# Computational notebook: a two-helix minibinder on a chalcone isomerase domain

## The target and its site

The target is a chalcone isomerase domain-containing protein from Alteromonadaceae; the sequence shown may be one domain of it. Chalcone isomerases are best known from plants, where they help make flavonoids.

Target sequence: MTSLKIILLSAVIFMSVGKSANASESQSFIDNYLQSPQVIGESRLKVLFWNVYDAKLYAPQGEFSSEGAYALSLTYLRDFEGESIASRSIDEMRDQGFSDEVKLAEWFELMKGMFPDVKEKQNITGVRSSDGTSHFYIDGEKLGSIEDKEFSAMFFGIWLNEETSQPKMRKQLLGMN

The binder is a minibinder of 70 residues, with two helices joined by a glycine-rich loop.

Starting sequence: QHNLSLSEMQKELKYLSSMFRLLQDFLENNKNGKHFGDGEEGEADLEEIEAEMEMIQEKMEKLMEAMAAQ

In silico complex, binder last:
Amino acid sequence: MTSLKIILLSAVIFMSVGKSANASESQSFIDNYLQSPQVIGESRLKVLFWNVYDAKLYAPQGEFSSEGAYALSLTYLRDFEGESIASRSIDEMRDQGFSDEVKLAEWFELMKGMFPDVKEKQNITGVRSSDGTSHFYIDGEKLGSIEDKEFSAMFFGIWLNEETSQPKMRKQLLGMN
Amino acid sequence: QHNLSLSEMQKELKYLSSMFRLLQDFLENNKNGKHFGDGEEGEADLEEIEAEMEMIQEKMEKLMEAMAAQ
């Protein structure tokens, strides 16, 4: 009786705290990196009729600079394994013309160790701070950071570089058209 | 597609490769019994995913042939 009562009370407490997370409202951490962050564009990644994720690009005072601070926030519309997110990111970097396989292997291990499995409606946000460091969050909780300007350029370049595999998404994220 | 420049063909190949990789992930998730939850999108059909991957692969092969002829 005593152990069952304790277990039930603990489960209720944890469930109540977890329920309070309006995941979209947990974006307040972006204010730590960007002055007066504003969404300058948003886009949905689709394959045929399947929705993959919604993306939003934040810029300080609404003014984007590729060499400045910004944040890219992805809300997943399907489940993905964290390792698959890491592996696909590496494939996209190769497609941009990055050819240093030693670096790619190092970056893969960093992302594999950092990215959890994601479920539908969970959010992963990448923040580029002004020093070129990449900071990653899931549902407002920090996953880690990668202090490598080259990584930052290649990773966020997946969406924002002119060589992106998704030129329509890039235009929408940057508020073009 | 022989009206495309080499640069345009390279961009199309990147797009198709990215889409092919996403569809591979969809197949793996469905085979593992993972749930696809999307309130506005219906459940993916494995046969439709496989058909689209086959079409993309054919387009990529033809595109690579055209690029090699440059």

Nothing here was measured: the structures, and every effect on binding, come from a structure prediction model's own scoring of the interface.

The target site combines several surfaces. Its strands offer an apolar patch of Leu45, Val47, Trp50 and Val52. Phe80 lies in a neighbouring loop with Arg78, Asp79 and Glu81. A helix adds Ser84, Arg88, Asp91, Glu92 and Asp95, and another loop brings Glu163, Ser165 and Gln166. In the starting model, binder helix 1 covers most of this site, while helix 2 leans on Trp50 and its neighbours. This starting sequence is the first template.

## Helix 1, from the acidic edge to the strands

The first design carries K14R and L22I, both in binder helix 1. Lys14 forms a salt bridge with target Glu163, hydrogen-bonds to the backbone of Asp95 and Glu163, and lies against Asp95 and Ser165. Leu22 covers target Leu45, Val47, Val52, Phe80 and Arg88. The modelled interface improves, and this design becomes the template. Arg14 keeps a hydrogen bond to the backbone of Glu163 and contacts Asp95, Glu163 and Ser165; Ile22 keeps Leu45, Val47 and Arg88. Both replacements preserve side-chain character, basic for basic and aliphatic for aliphatic, which may be why the site accepts them. Their separate shares are unknown.

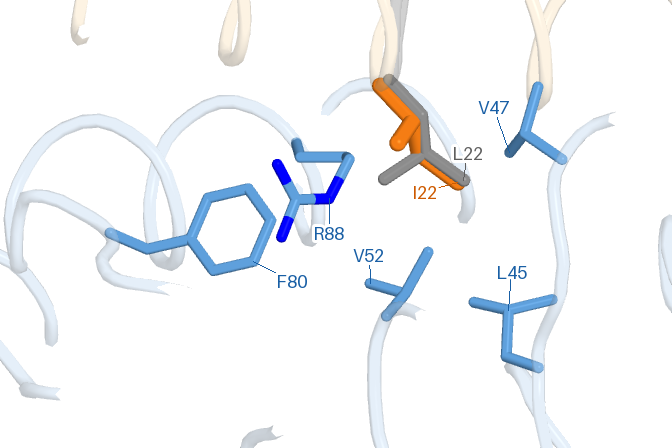
Close-up of L22I with target Leu45, Val47, Val52, Phe80 and Arg88; the old side chain is gray, the new one orange and the target's residues blue. Dashes in these pictures mark polar contacts in a single prediction; the text goes by what most predictions agree on, which may be fewer bonds.

## The loop and helix 2

The next design combines D38K in the binder's loop with E52F in helix 2. Asp38 sits at the fringe of the interface near target Glu120, an uneasy pairing of like charges. Glu52 rests on target Leu48. Together the replacements are predicted to destabilize the complex, so the template stays. Lys38 is still peripheral, now near both Arg78 and Glu120, while Phe52 reaches Trp50 as well as Leu48. Elsewhere, binder Asn32 loses its hydrogen bond to Glu81 and Lys34 its salt bridge with Asp117. Those lost polar contacts may outweigh the added aromatic surface, but the pair cannot be separated.

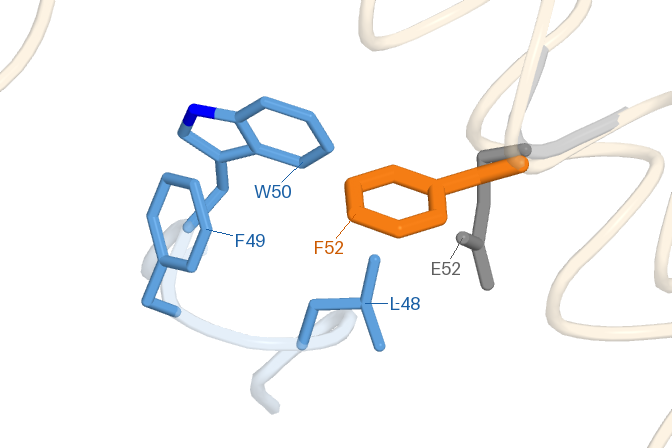
Close-up of E52F with target Leu48, Phe49 and Trp50, the old binder laid onto the new pose.

## Around Phe80 and along the acidic helix

Here F26N in helix 1 is paired with D38Y in the loop. Phe26 lies against target Trp50, Arg78 and Phe80; Asp38 remains at the edge by Glu120. The modelled interface deteriorates severely, and the template is kept. The binder no longer settles into a dependable position, so no new contacts can be read. A likely contributor is Asn26, which puts a polar amide where an apolar ring had faced Trp50 and Phe80, though the effect of Tyr38 is not isolated.

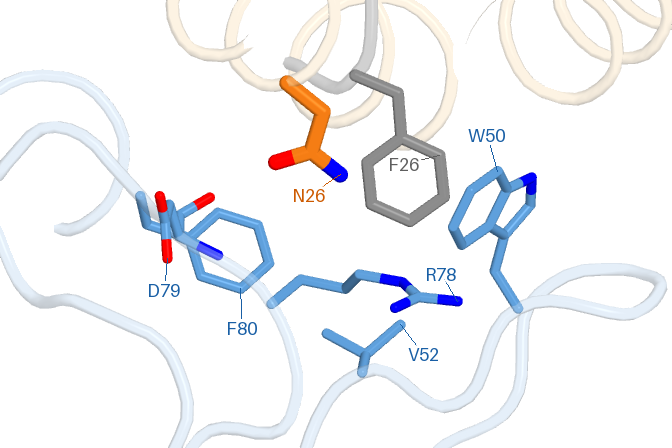
Close-up of F26N with target Trp50, Val52, Arg78, Asp79 and Phe80.

R21Y and E41D come next. Arg21, in helix 1, forms salt bridges with target Asp91 and Asp95; Glu41, at the start of helix 2, has no steady target contact. The pair is predicted to destabilize the complex strongly and is not carried forward. Again the model gives no reliable placement for either new side chain. Tyrosine's bulky ring may suit this polar, charged surface poorly, but the result belongs to both replacements.

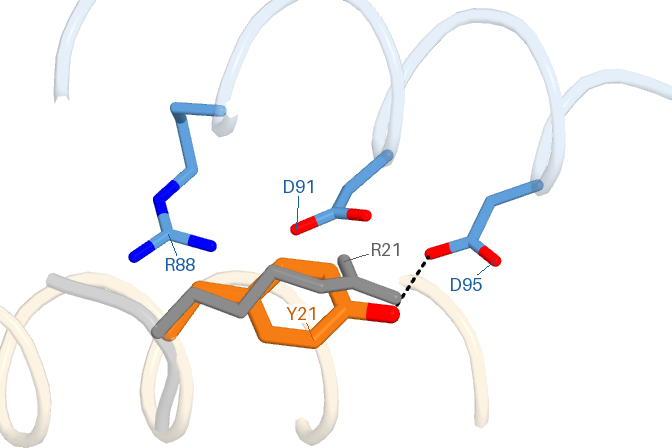
Close-up of R21Y with target Arg88, Asp91 and Asp95.

## Helix 1, from Gln166 to Asp79

This design makes two replacements in helix 1, M19N and N29V. Met19 lies on target Val47, and the side chain of Asn29 hydrogen-bonds to the backbone of Asp79. The complex is predicted to be stabilized, and the design becomes the new template. Asn19 keeps its contact with Val47 and adds a hydrogen bond to Gln166. Val29 gives up the old hydrogen bond but lies against Asp79 and Phe80. The binder's Phe36 also loses a backbone hydrogen bond to Arg78. A plausible reading is that each new side chain matches its neighbour, polar beside Gln166 and apolar beside Phe80; which one matters more is unresolved.

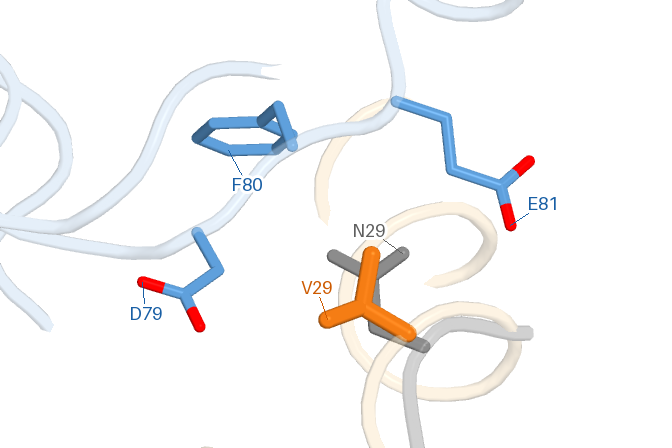
Close-up of N29V with target Asp79, Phe80 and Glu81.

L23E in helix 1 is now tried with E48Q in helix 2. Leu23 covers target Val47 and Trp50, and Glu48 also touches Trp50. With both changed, the modelled interface deteriorates greatly; the template stands. Glu23 now meets Val47 and Leu48, Gln48 shifts to Phe49, and neither keeps Trp50. Nearby, Ile22 loses Val52 and Arg88, and Val29 loses Asp79. Glutamate probably brings unwelcome charge into the apolar strand patch, although Gln48 may share in the loss.

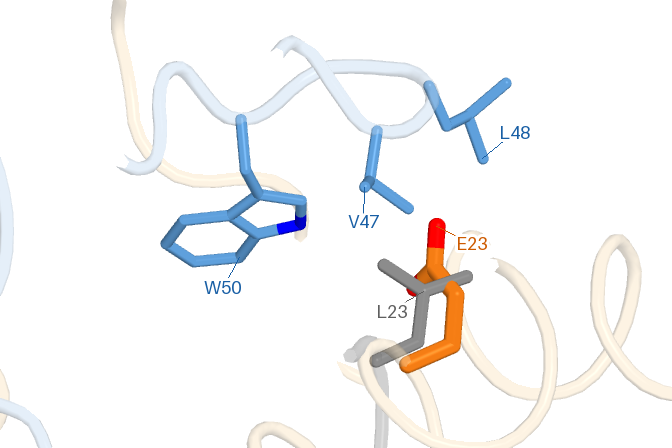
Close-up of L23E with target Val47, Leu48 and Trp50.

R21N stands alone. In the template, Arg21 lies against target Arg88 and Asp91 and forms salt bridges with Asp91 and Asp95. The modelled interface is essentially unchanged, so the replacement is not adopted. Asn21 touches only Arg88, and both salt bridges disappear. In partial exchange, the binder's Gln24 hydrogen-bonds to Arg88 and Asp25 moves against it, while Ile22 lets it go. These new polar contacts may compensate for the lost charge pairs, which appear useful but not essential.

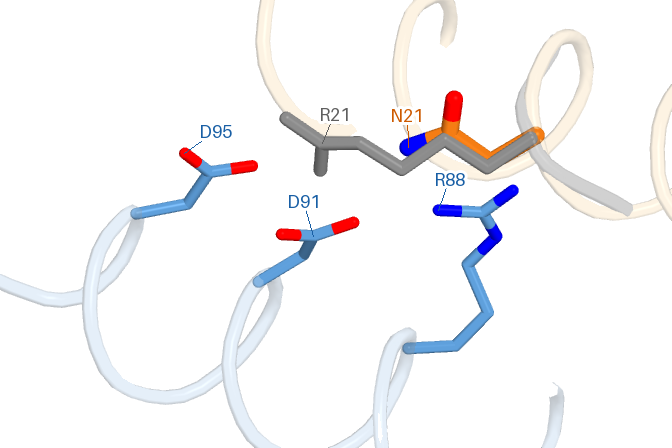
Close-up of R21N with target Arg88, Asp91 and Asp95.

## The Phe80 pocket and the loop by Arg78

F26R is combined with G37E. Phe26 contacts target Trp50, Val52, Arg78 and Phe80 from helix 1, whereas Gly37, in the loop, has no steady partner. The design is predicted to destabilize the complex by a wide margin, and the template remains. No trustworthy placement of the binder emerges. Arg26 would bring positive charge towards target Arg78 and into apolar surroundings, a reasonable suspect, but Glu37 cannot be cleared.

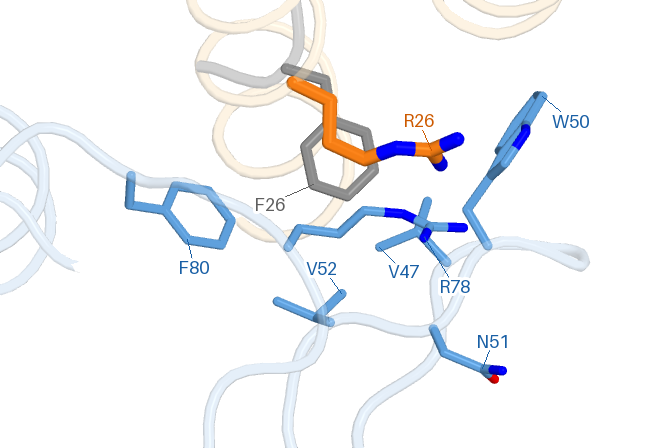
Close-up of F26R with target Val47, Trp50, Asn51, Val52, Arg78 and Phe80, the variant laid onto the earlier design's pose.

F36Y changes a single loop residue. Phe36 only grazes target Arg78. The replacement leaves the modelled interface about where it was, and the template does not change. Tyr36 makes the same marginal contact, while binder Asp45 gains a salt bridge with Arg78. Keeping an aromatic ring at this outlying position probably explains the small effect; the additional salt bridge brings no visible benefit.

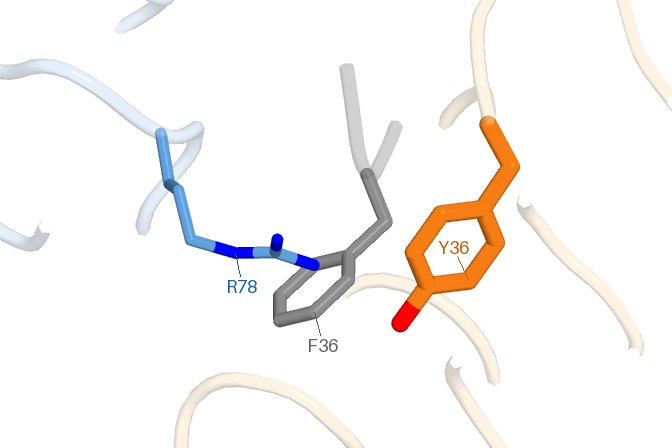
Close-up of F36Y with target Arg78, the old binder laid onto the new pose.

## Both helices across the strand patch

Y15N, in helix 1, is joined by I49Y in helix 2. Tyr15 lies over target Gln166, and Ile49 lies on Trp50. The modelled interface deteriorates, leaving the template as before. Asn15 hydrogen-bonds to the backbone of Ser165, while Tyr49 stays on Trp50 and gains a hydrogen bond to Arg78. Against those gains, Ile22 loses Arg88, and Arg21 comes close to that same like-charged residue. This new repulsion may contribute, but the contacts do not settle which replacement is responsible.

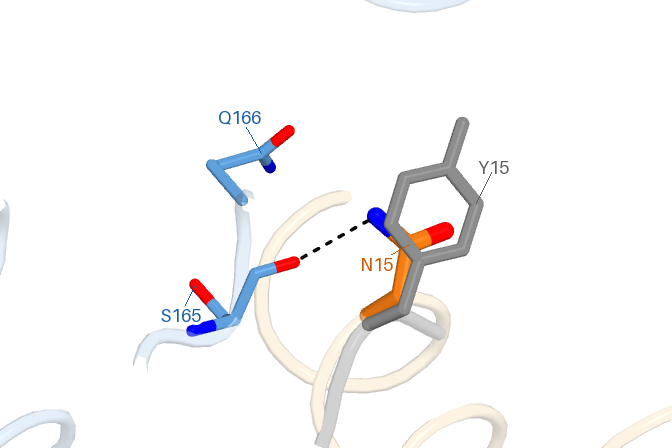
Close-up of Y15N with target Ser165 and Gln166.

I22L, in helix 1, arrives with G37Y in the loop. Ile22 contacts target Val47, Val52 and Arg88; Gly37 still touches nothing steadily. The pair is predicted to destabilize the complex strongly, and Ile22 and Gly37 stay in the template. Leu22 meets Leu45, Val47, Phe80 and Arg88 but loses Val52, and Tyr37 only skims Arg78. These contacts do not explain so large a drop. Replacing a flexible glycine with a bulky residue might disturb the loop, but that remains a guess.

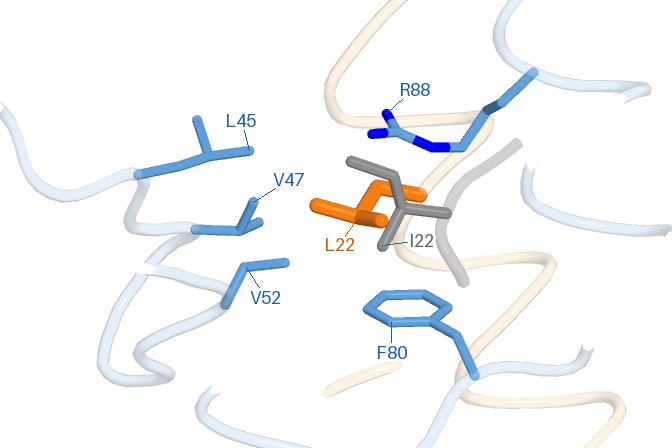
Close-up of I22L with target Leu45, Val47, Val52, Phe80 and Arg88.

The following design holds N19K and I49F. Asn19 touches target Val47 and hydrogen-bonds to Gln166 from helix 1, while Ile49 lies on Trp50 from helix 2. The modelled interface deteriorates sharply, and the template is retained. Neither new side chain has a position firm enough to interpret. Both are larger than the residues they replace, and Lys19 adds a positive charge, so crowding is one possible cause; the individual effects remain hidden.

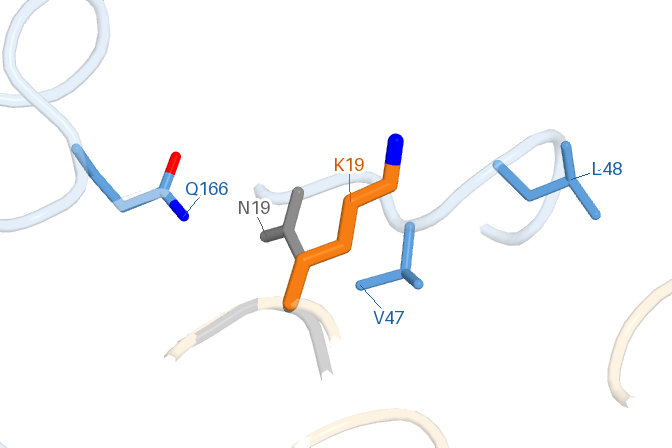
Close-up of N19K with target Val47, Leu48 and Gln166.

L23E returns, this time with F26V, both in helix 1. Leu23 covers target Val47 and Trp50; Phe26 spans Trp50, Val52, Arg78 and Phe80. The pair is predicted to destabilize the complex, and the template stays in place. Glu23 lies against Leu48 and Trp50 and hydrogen-bonds to Trp50. Val26 keeps Trp50, Arg78 and Phe80 but loses Val52. Helix 2 also withdraws, with Glu48 and Glu52 both leaving Trp50. Charge at position 23 and a shorter side chain at 26 may both weaken the apolar contact.

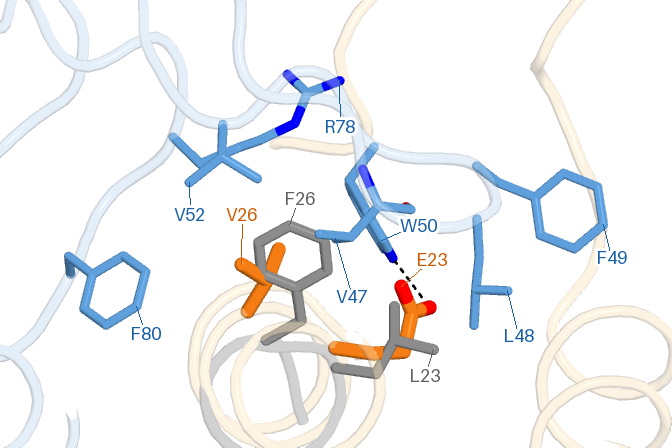
Close-up of L23E and F26V with target Val47, Leu48, Phe49, Trp50, Val52, Arg78 and Phe80.

L16E in helix 1 and E48W in helix 2 are tested together. Leu16 has no steady target contact, and Glu48 lies on target Trp50. The modelled interface holds level, so neither replacement is carried forward. Glu16 remains without a steady partner. Trp48 covers both Phe49 and Trp50, and binder Asp45 gains a salt bridge with Arg78. Extra aromatic contact would ordinarily seem favourable, yet no net gain appears; a hidden cost from either replacement is possible.

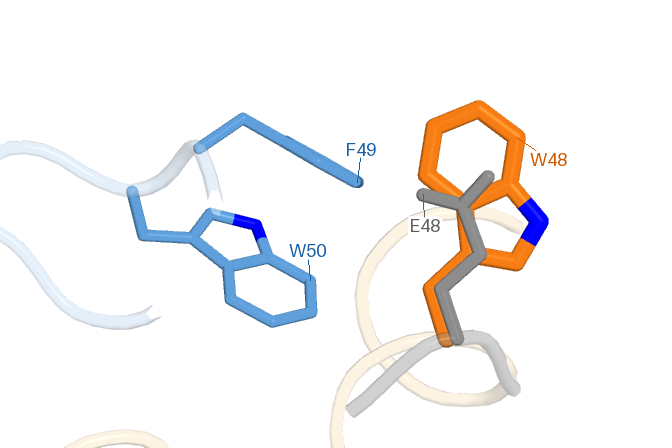
Close-up of E48W with target Phe49 and Trp50.

## The Phe80 end of helix 1

D25Q and F26S alter neighbouring residues. Asp25 lies against target Phe80 and forms a salt bridge with Arg88; Phe26 contacts Trp50, Val52, Arg78 and Phe80. The modelled interface deteriorates, and the template is unchanged. Gln25 contacts Phe80, Ser84 and Arg88, with hydrogen bonds to Arg88 and the backbone of Ser84. Ser26 reaches only Trp50, while Leu23, Glu48 and Glu52 all lose that residue. The small, polar serine probably leaves too much apolar surface uncovered, more than Gln25's new bonds can repay.

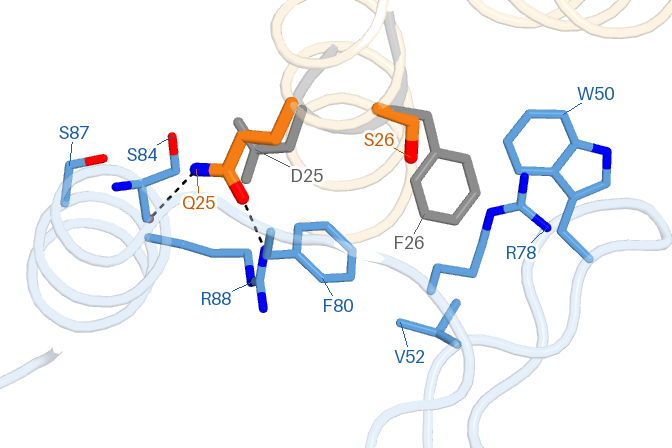
Close-up of D25Q and F26S with target Trp50, Val52, Arg78, Phe80, Ser84, Ser87 and Arg88.

F26M tests the same helix 1 position alone. Phe26 still spans target Trp50, Val52, Arg78 and Phe80. This replacement is predicted to stabilize the complex, and it enters the template. Met26 keeps Trp50, Arg78 and Phe80 but not Val52. Around it, Ile22 gains Leu45 and Asp25 gains Ser84. Methionine is apolar, long and flexible, so it may cover this mixed surface while letting its neighbours settle closer.

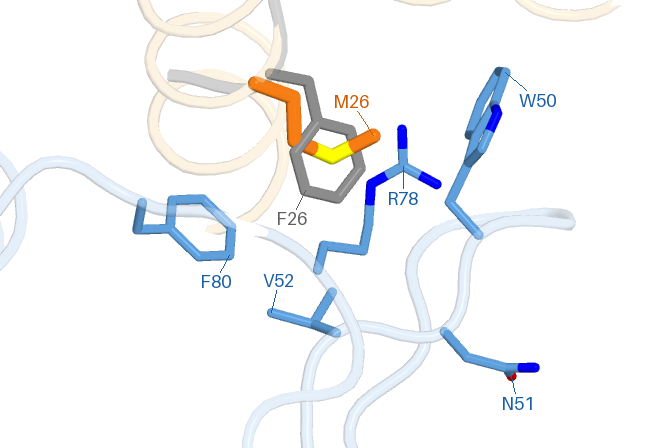
Close-up of F26M with target Trp50, Asn51, Val52, Arg78 and Phe80.

E28H also stands alone, towards the end of helix 1. Glu28 lies close to target Glu81, with like charges facing each other. The modelled interface shows no meaningful change, and Glu28 stays. His28 hydrogen-bonds to Glu81 and lies against it, and binder Lys34 gains a salt bridge with Asp117. Relieving the repulsion looks sensible, but the contacts do not show why it brings no overall gain.

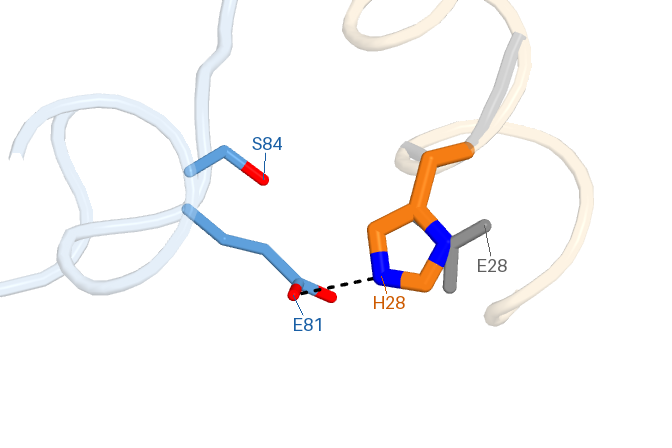
Close-up of E28H with target Glu81 and Ser84.

## The whole interface

The best design is therefore the template with F26M, which also carries K14R, L22I, M19N and N29V. Its modelled interface is far better than that of the starting sequence, and the model places it with confidence.

Final sequence: QHNLSLSEMQKELRYLSSNFRILQDMLEVNKNGKHFGDGEEGEADLEEIEAEMEMIQEKMEKLMEAMAAQ

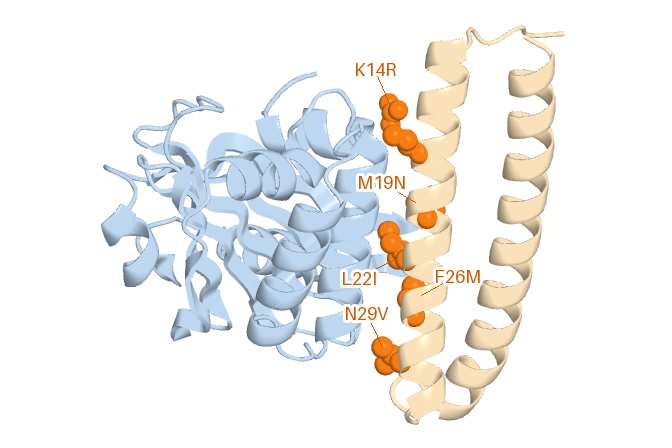
The whole final complex, with the target pale blue, the binder pale orange and the side chains that differ from the start shown as orange spheres.

## What this target wants from a binder

The predictions favor an apolar ridge on helix 1, facing the target's strands and Phe80. Position 23 wants an uncharged, apolar side chain such as leucine: both designs with glutamate there lose ground, though each carries a second replacement. Position 26 favors a long, flexible, apolar side chain. Methionine improves on phenylalanine by itself, while asparagine, arginine, serine and valine all appear in weaker pairs. Isoleucine at 22 and valine at 29 belong to improved designs, but their individual contributions are not isolated.

Around that ridge, the predictions favor polar side chains matched to their neighbours. Arginine at 14 suits the edge formed by Asp95 and Glu163, and asparagine at 19 can bond to Gln166. Aspartate at 25 pairs with Arg88. Arginine at 21 pairs with Asp91 and Asp95, yet asparagine does about as well there.

Helix 2 supports Trp50 through Glu48, Ile49 and Glu52. Larger aromatic residues at these positions bring no predicted gain, though they were tried only in pairs. The loop offers little: changes at 37 and 38 appear only in weaker designs, always with a partner, while position 36 accepts either phenylalanine or tyrosine.

The main things to avoid are charge or small polar groups against Trp50 and Phe80, and judging a replacement by its new contacts alone. Several designs gain hydrogen bonds or aromatic contacts and still score no better.